Nanobody variants against a Streptomyces STAS domain

How does a binder grip a surface built largely from small or nonpolar side chains, where much of the hydrogen bonding on offer comes from the backbone? This site on a STAS domain-containing protein from Streptomyces poses that problem, with exposed loops flanked by helices. The binder is a 120-residue nanobody. All structures and changes in binding here are predicted, not measured.

Target sequence: MVSHALEQGVLVVTVHDDPGSDGRAVLLARISDLVKGHAPTSLVLVLDGPAAADSAVGVVLRVHRLCSRLGLVMSVATHSAPVRRLLEADADAGGTRLVVLARADTAIRLTAAALTAAA

Starting nanobody: QVQLVESGGALVQPGGSLRLSCAASGRSISDYNMRWYRQAPGKEREWVAYINVSGTITLYEDSVKGRFTISRDDARNTVYLQMNSLKPEDTAVYYCAAQDPKGGPPNLYWGQGTQVTVSS

Predicted structure:
């Protein structure tokens, strides 16, 4: 399941569960609907606890393709070093920047600070 | 730096139409995603419409879908918001914003705003 928050144009989506092979399409559709419905200036995707699994990598990369078509910068926060390496290795170099970080609070703080300066 | 100046805001009756313009200078809009926002008195600024760099993708906030249309004319360096079937809740200052998709942290370059008032 996911939760989300919108603050000053930044959409933060937290994934709480490993989607497994069967749940990936539903997860992708849910995140895609949130991105299109809010048109954020950037997306922060947090893979929390069990969500930091190999099955989530494909979903993240497909979300990144959507963000690239929309011209949106995307950050992913996950405590899993193996998941971070897969994301960094597999992200489309021709798309928008995919920022991969260990900590969600760092990703949120950096994006929020940038928006405060612009506002 | 891109500079944005909105115009076309007016007082109109419910059911009326307006077209807002956002004239850009300093830089070509061909490099930017373009957006409209609005801010009603006492409320936070909210996103209204989006058009990507190539003009192939448009997105709208739910309350304006089917009534508002964003468009861009890169040759005239101008973005438009066509607003039809206006309602009192559309009353706000409307802001144009440019977003550089290749920049670092999210950068929006804002116009000064144009007032739209929908009142009988």
């Amino acid at each position: 399941m996911v939760s989300h928050a919108l603050e000053q144009g930044v959409l933060v989506v937290t994934v709480h569960d490993d989607p497994g092979s069967d749940g990936r399409a539903v997860l992708l559709a849910r995140i895609s609907d949130l991105v299109k419905g809010h048109a954020p200036t950037s997306l922060v995707l947090v893979l929390d606890g069990p969500a930091a699994a190999d099955s989530a990598v494909g979903v993240v990369l497909r979300v990144h393709r959507l963000c690239s078509r929309l011209g949106l910068v995307m950050s992913v926060a996950t405590h899993s070093a193996p998941v971070r390496r897969l994301l960094e290795a597999d992200a489309d170099a021709g798309g928008t920047r995919l920022v991969v970080l260990a900590r969600a609070d760092t990703a949120i703080r950096l994006t929020a600070a940038a928006l405060t300066a612009a506002a | 730096q891109v500079q944005l100046v909105e115009s076309g805001g007016a007082l109109v009756q419910p059911g009326g139409s307006l077209r807002l313009s956002c004239a850009a200078s300093g830089r070509s809009i061909s490099d930017y995603n373009m957006r409209w926002y609005r801010q009603a008195p006492g409320k936070e600024r909210e996103w209204v419409a989006y058009i990507n760099v190539s003009g192939t993708i448009t997105l709208y906030e739910d309350s304006v879908k089917g009534r508002f249309t964003i468009s861009r004319d890169d040759a005239r360096n101008t973005v438009y918001l066509q607003m039809n079937s206006l309602k009192p809740e559309d009353t706000a200052v409307y802001y144009c914003a440019a977003q550089d998709p290749k920049g670092g942290p999210p950068n929006l370059y804002w116009g000064q705003g144009t007032q739209v008032t929908v009142s009988s």

Numbering runs sequentially along each chain, without an antibody scheme. Every substitution is in the binder, and each variant is compared with its parent, the best design so far. At the start, all three of the binder's variable loops (CDR1, CDR2 and CDR3) meet the target, as does its framework residue Trp47.

The Q99N/P106Q variant is predicted to hurt binding. In the parent's CDR3, Gln99 hydrogen-bonds to the backbone of target Thr41, while Pro106 grazes target Thr41, Ser42, Thr111 and Ala114. The variant cannot be placed reliably, so its contacts are unknown. Asparagine keeps the amide but is one carbon shorter and may not reach, though losing the proline could also matter. The starting design remains the parent.

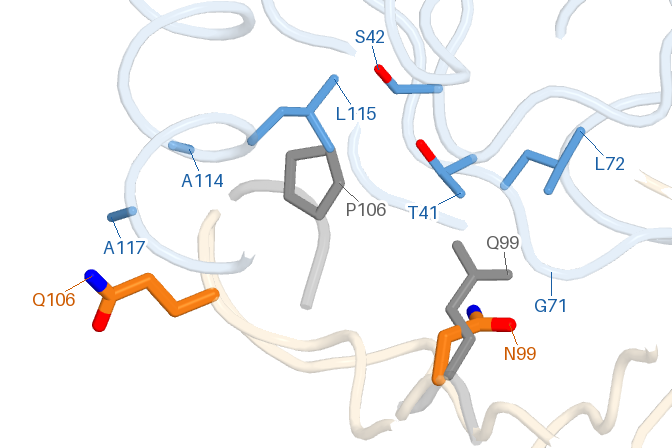
Q99N/P106Q laid onto the parent's pose near target Thr41, Ser42 and Ala114, with old side chains gray, new ones orange and target residues blue. Here and below, any dashes link polar atoms that lie close in one sampled model; the text counts only contacts that most of the models share.

For P105I/N107L, the prediction is much improved binding. Binder Asn107 has no stable partner, whereas Leu107 rests against Ala118 on a target helix. Ile105 touches target Ala114 more lightly than Pro105 does, but the intervening Pro106 now settles against target Ser42, Ala114 and Leu115. Elsewhere, binder Ile57 loses target Arg69. CDR3 seems to fit the nonpolar helix face better, although neither substitution can take sole credit. Both are carried forward.

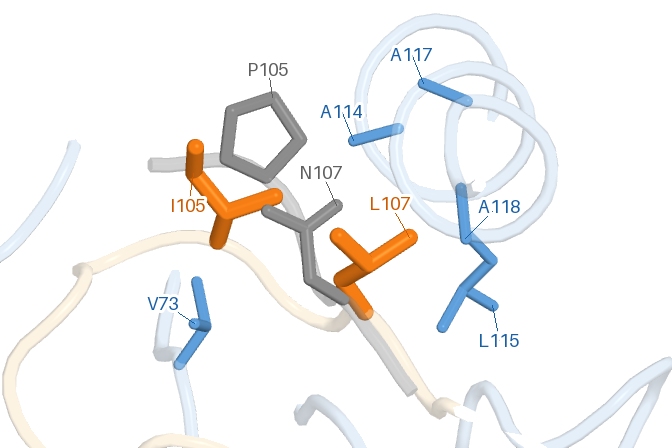
P105I/N107L beside target Val73, Ala114, Leu115 and Ala118.

In this model, I105F/L107F appears to leave binding about where it is. Phe105 makes firmer contact with target Ala114, but Phe107 gives up leucine's contact with target Ala118 and only brushes Ala119. A gain at one position may cancel a loss at the other, and the parent stays.

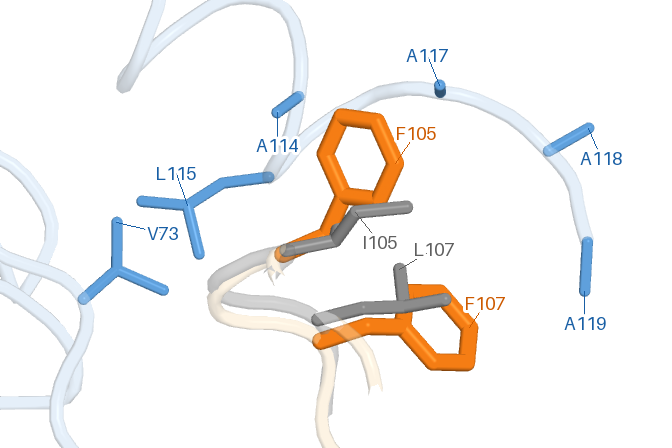
I105F/L107F beside target Ala114, Ala118 and Ala119.

Binding-wise, the R35M/Q99H/L107M variant is predicted to be severely impaired. The parent's Arg35, in CDR1, hydrogen-bonds to the backbone of target Ala39 and Pro40, its Gln99 to that of target Thr41 and Gly71, and its Leu107 meets target Ala118. No dependable arrangement emerges for the variant. Methionine cannot replace arginine's donors and histidine has a different reach from glutamine, so lost hydrogen bonds are plausible, but the three effects cannot be separated.

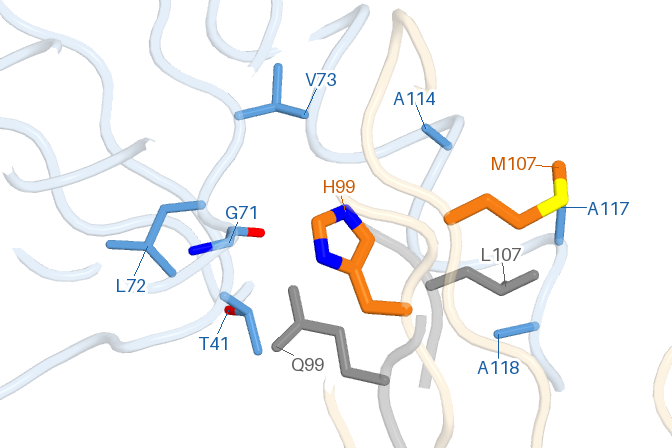
Q99H and L107M with target Thr41, Gly71 and Ala118.

Following L59E/L108W, the target is expected to be bound far more weakly. In the parent, Leu59 of CDR2 lies against target Lys36, and Leu108 against target Thr41. Glutamate might seem a natural partner for lysine, but lysine also has a long hydrocarbon stem that suits leucine. Tryptophan, meanwhile, may be too bulky beside the target loop. With the variant's placement uncertain, both ideas remain inferences.

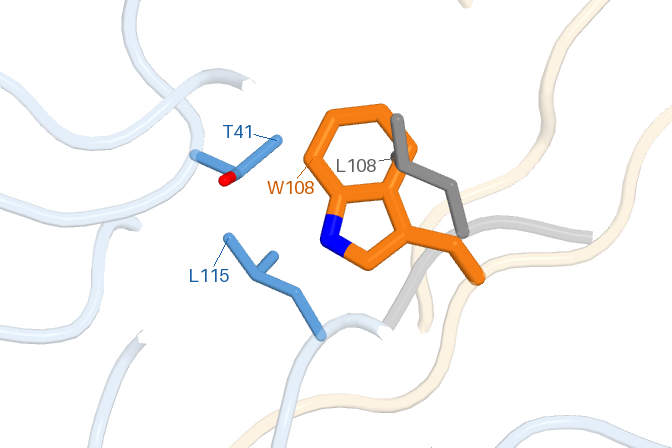
L108W laid onto the parent's pose near target Thr41 and Leu115.

In comparison to the parent, the binder carrying R35L/Y50K shows a large loss of predicted affinity. The parent's Tyr50, in CDR2, both lies against target Leu70 and hydrogen-bonds to its backbone. Lysine lacks that ring and brings a charge to a nonpolar spot, while leucine cannot make the hydrogen bonds of binder Arg35. Either change could explain why no well-defined complex is modelled.

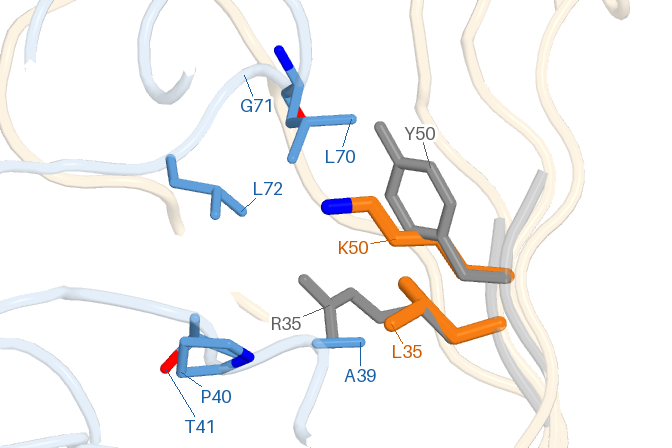
R35L/Y50K laid onto the parent's pose near target Ala39, Pro40 and Leu70.

Evaluated alone, Q99R is predicted to hurt binding badly. The parent's Gln99 bridges two target loops through the backbones of Thr41 and Gly71, and with arginine the binder finds no clear seat. Arginine is longer, is charged, and has a side chain that only donates hydrogen bonds, whereas glutamine also accepts them. This position probably depends on the size and geometry of the amide.

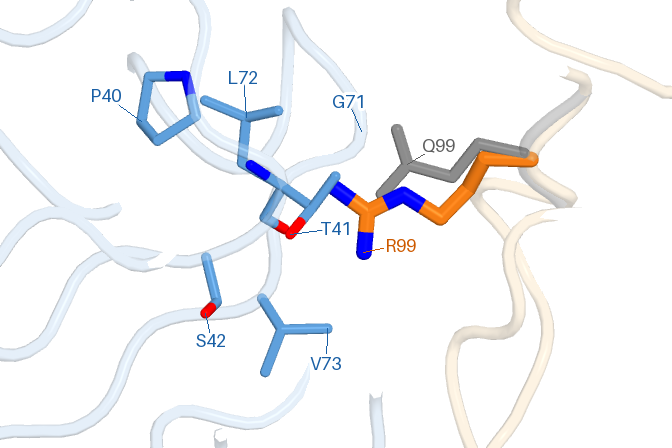
Q99R laid onto the parent's pose near target Thr41 and Gly71.

For I57W/P106I/L108Y, the computed verdict is greatly weakened binding. In the parent, Ile57 touches target Leu70, Leu108 touches target Thr41, and Pro106 nestles among target Thr41, Ser42, Val73, Ala114 and Leu115. Each replacement is larger, so crowding is a reasonable guess, but there is no trustworthy structure to show where.

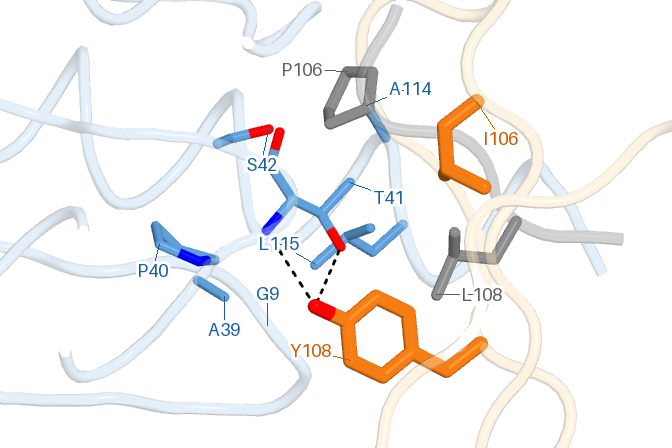
P106I and L108Y with target Thr41, Ser42, Ala114 and Leu115.

In this model, R35M by itself appears to leave the binder far worse at binding. Besides bonding to the backbone of target Ala39 and Pro40, the parent's Arg35 lies along target Thr41. Methionine is also long and flexible, yet it yields no convincing complex, which suggests that arginine's hydrogen-bonding tip is what matters. This substitution alone could account for the earlier R35M/Q99H/L107M result, though that does not clear its companions.

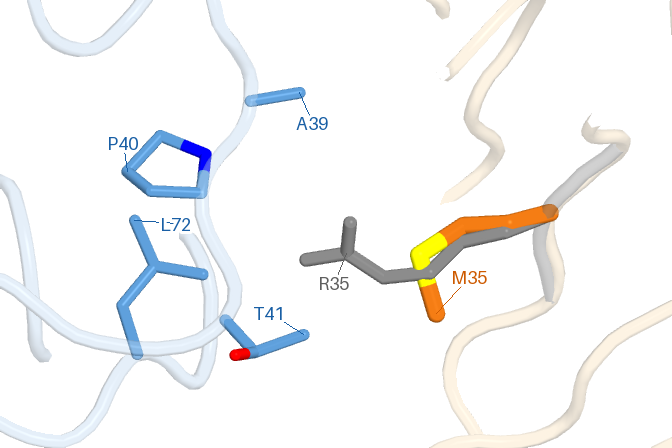
R35M laid onto the parent's pose near target Ala39, Pro40 and Thr41.

The Y50V/P106M variant is heavily impaired in predicted binding. Valine has neither the reach nor the hydroxyl that binder Tyr50 uses at target Leu70. Methionine replaces the compact proline ring, which restrains CDR3 between the target's Thr41 loop and its helix, with a flexible chain. The new contacts cannot be resolved, and either loss may be responsible.

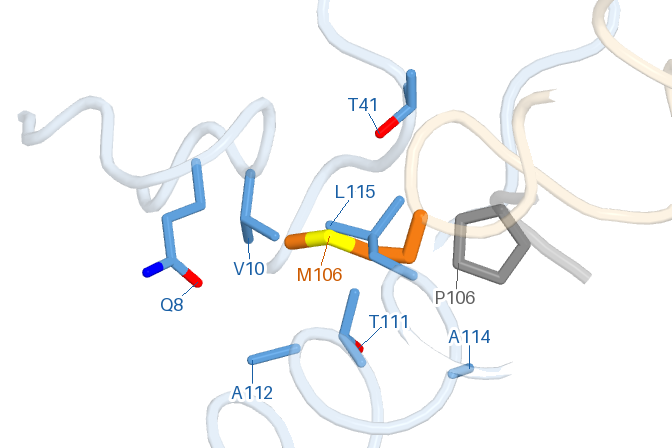
P106M laid onto the parent's pose near target Val10, Thr41, Thr111 and Leu115.

Following G103R/P106V, the target is expected to be bound much less well. Binder Gly103 makes no lasting contact, so suspicion falls on losing the well-seated Pro106, whose backbone constraint valine cannot supply despite its similar size. However, glycine can permit a turn without touching anything, and the variant's position is too uncertain to distinguish these explanations.

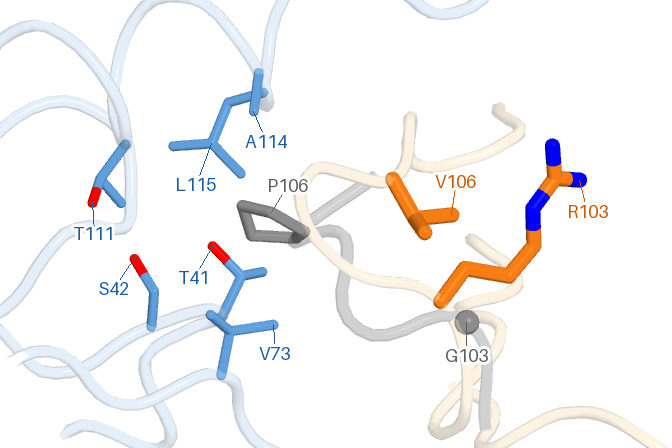
G103R/P106V laid onto the parent's pose near target Thr41, Val73 and Ala114.

Compared with the parent, the binder carrying R35Y shows a steep drop in computed affinity. Tyrosine can donate a hydrogen bond, but a hydroxyl on a rigid ring probably cannot imitate arginine's fan of donors at the backbone of target Ala39 and Pro40. As with methionine here, no reliable binding geometry emerges. The P105I/N107L design is still the parent.

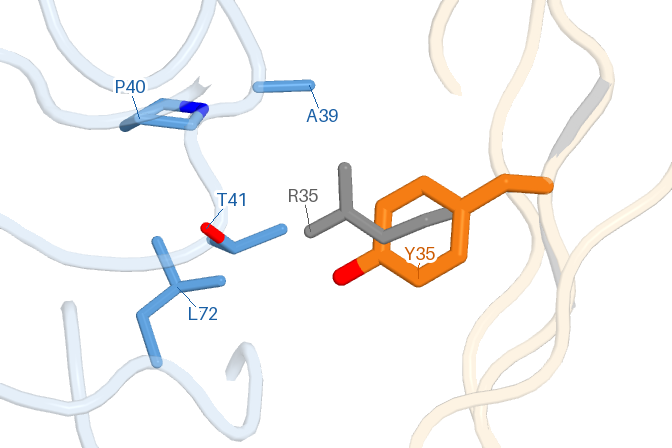
R35Y laid onto the parent's pose near target Ala39, Pro40 and Thr41.

When N33I is evaluated, it is predicted to help binding. In CDR1, Asn33 hydrogen-bonds to the backbone of target Leu70, whereas Ile33 sits against target Gly71. Binder Gln99 also gains close contact with target Thr41, while Pro106 eases away from target Val73 and Ala114. Glycine leaves its backbone open to a nonpolar neighbor, and the old hydrogen bond may have barely repaid the cost of stripping water from asparagine. N33I is carried forward.

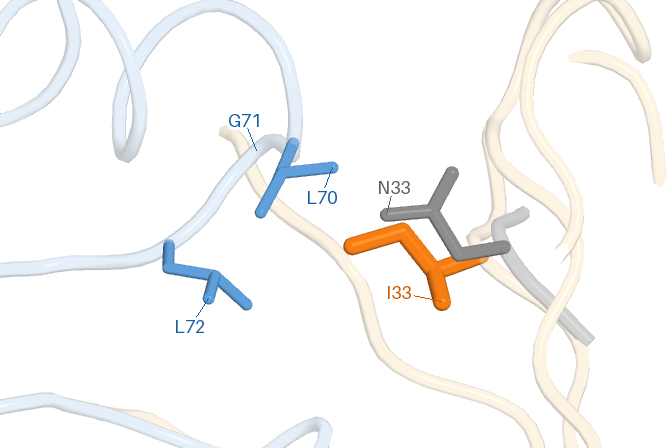
N33I beside target Leu70, Gly71 and Leu72.

For I33T/Q99R, the prediction is sharply weakened binding. The parent's Ile33 covers target Gly71 and its Gln99 bonds to target Thr41, but the variant has no settled placement. Q99R was very damaging alone in the previous parent and may suffice here, so little can be concluded about threonine.

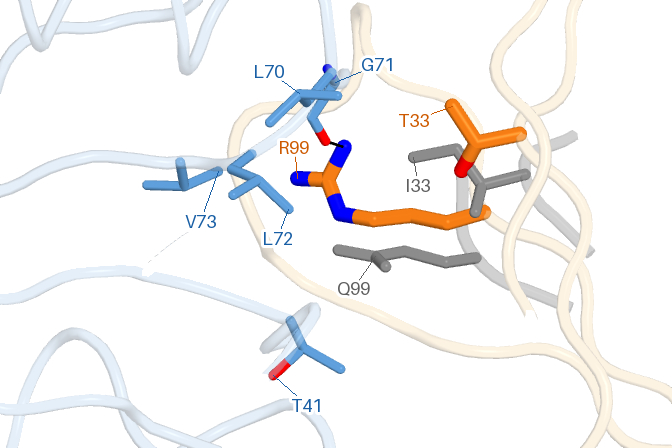
I33T/Q99R with target Thr41, Leu70 and Gly71.

In this model, G104E appears to make binding neither better nor worse. Binder Gly104 skims target Val73 and Arg97, and Glu104 makes only glancing contact with that arginine. Opposite charges are close, but no steady salt bridge appears, perhaps because both remain well hydrated. The substitution is not kept.

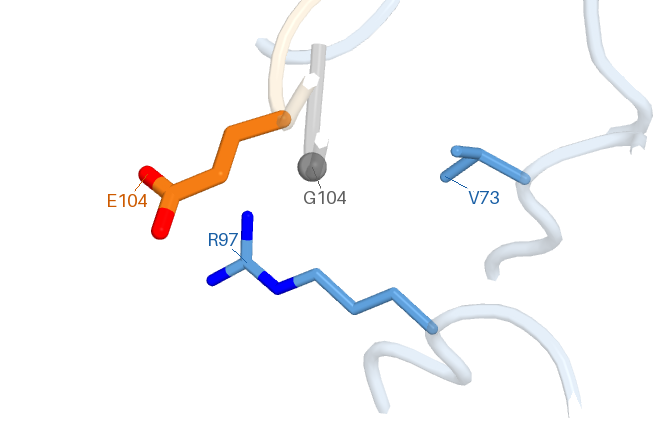
G104E beside target Val73 and Arg97.

Binding-wise, the G104N variant is predicted to be essentially unchanged. Asn104 does lie against target Arg97, more closely than glycine does, yet the added contact brings no evident benefit. Together with the glutamate result, this suggests a tolerant position at the rim. The parent keeps glycine.

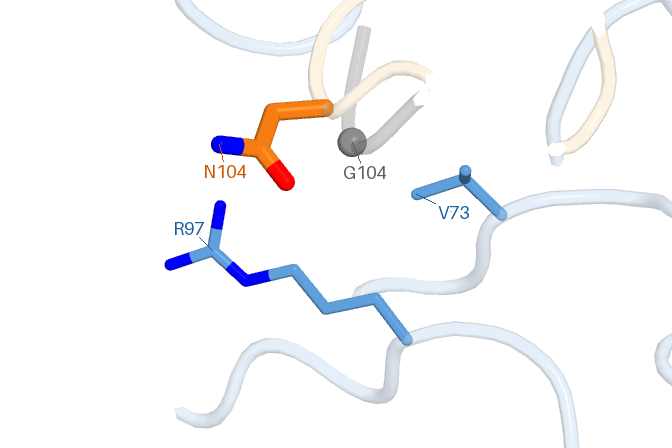
G104N beside target Val73 and Arg97.

Following K102R/G103S/L107Y, the target is expected to be bound better than by the parent. Neither lysine nor arginine at binder position 102 holds a contact, and Ser103 loses glycine's faint touch on target Val73. Leu107, which in this parent meets target Ala114, gives way to a tyrosine spanning target Leu115, Ala118 and Ala119. That broader coverage is the likeliest cause, but it is not isolated, and the earlier variant with Phe107 warns that a ring alone may not suffice. All three substitutions are kept.

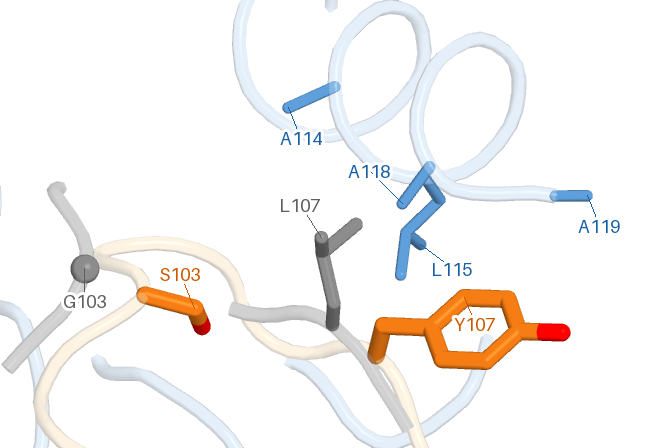
G103S and L107Y with target Ala114, Leu115, Ala118 and Ala119.

The best design overall carries N33I/K102R/G103S/P105I/N107Y relative to the start. It is predicted to bind far better, and its interface is modelled with confidence.

Final nanobody: QVQLVESGGALVQPGGSLRLSCAASGRSISDYIMRWYRQAPGKEREWVAYINVSGTITLYEDSVKGRFTISRDDARNTVYLQMNSLKPEDTAVYYCAAQDPRSGIPYLYWGQGTQVTVSS

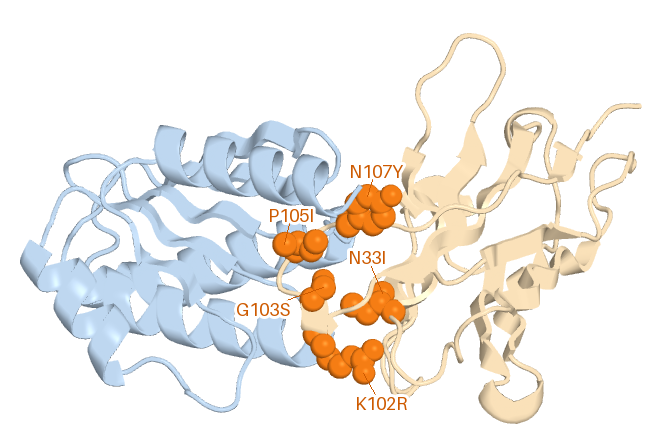
The whole final complex, with the target pale blue, the binder pale orange and side chains that differ from the start as orange spheres.

Against this target, the predictions favor precise hydrogen bonds to exposed backbone, surrounded by well-fitted nonpolar contact. The clearest preferences are binder Arg35, for the backbone of target Ala39 and Pro40, and binder Gln99, for that of target Thr41. They also favor keeping binder Tyr50 at target Leu70, and binder Pro106 between the target's Thr41 loop and Leu115 helix, although these two are only ever replaced alongside other residues.

Around that core, the predictions favor isoleucine at binder position 33 over target Gly71 and, less certainly, isoleucine at 105 with leucine or preferably tyrosine at 107, along the target helix. Binder Trp47 covers target Gly37, His38 and Ala39 but is never varied, and pursuing target Arg97 from position 104 gains nothing evident. They argue against methionine or tyrosine at binder position 35 and arginine at 99. On the weaker evidence of combined substitutions, they also favor leaving binder Ile57, Leu59 and Leu108 aliphatic, avoiding large rings at 57 and 108 and a negative charge at 59.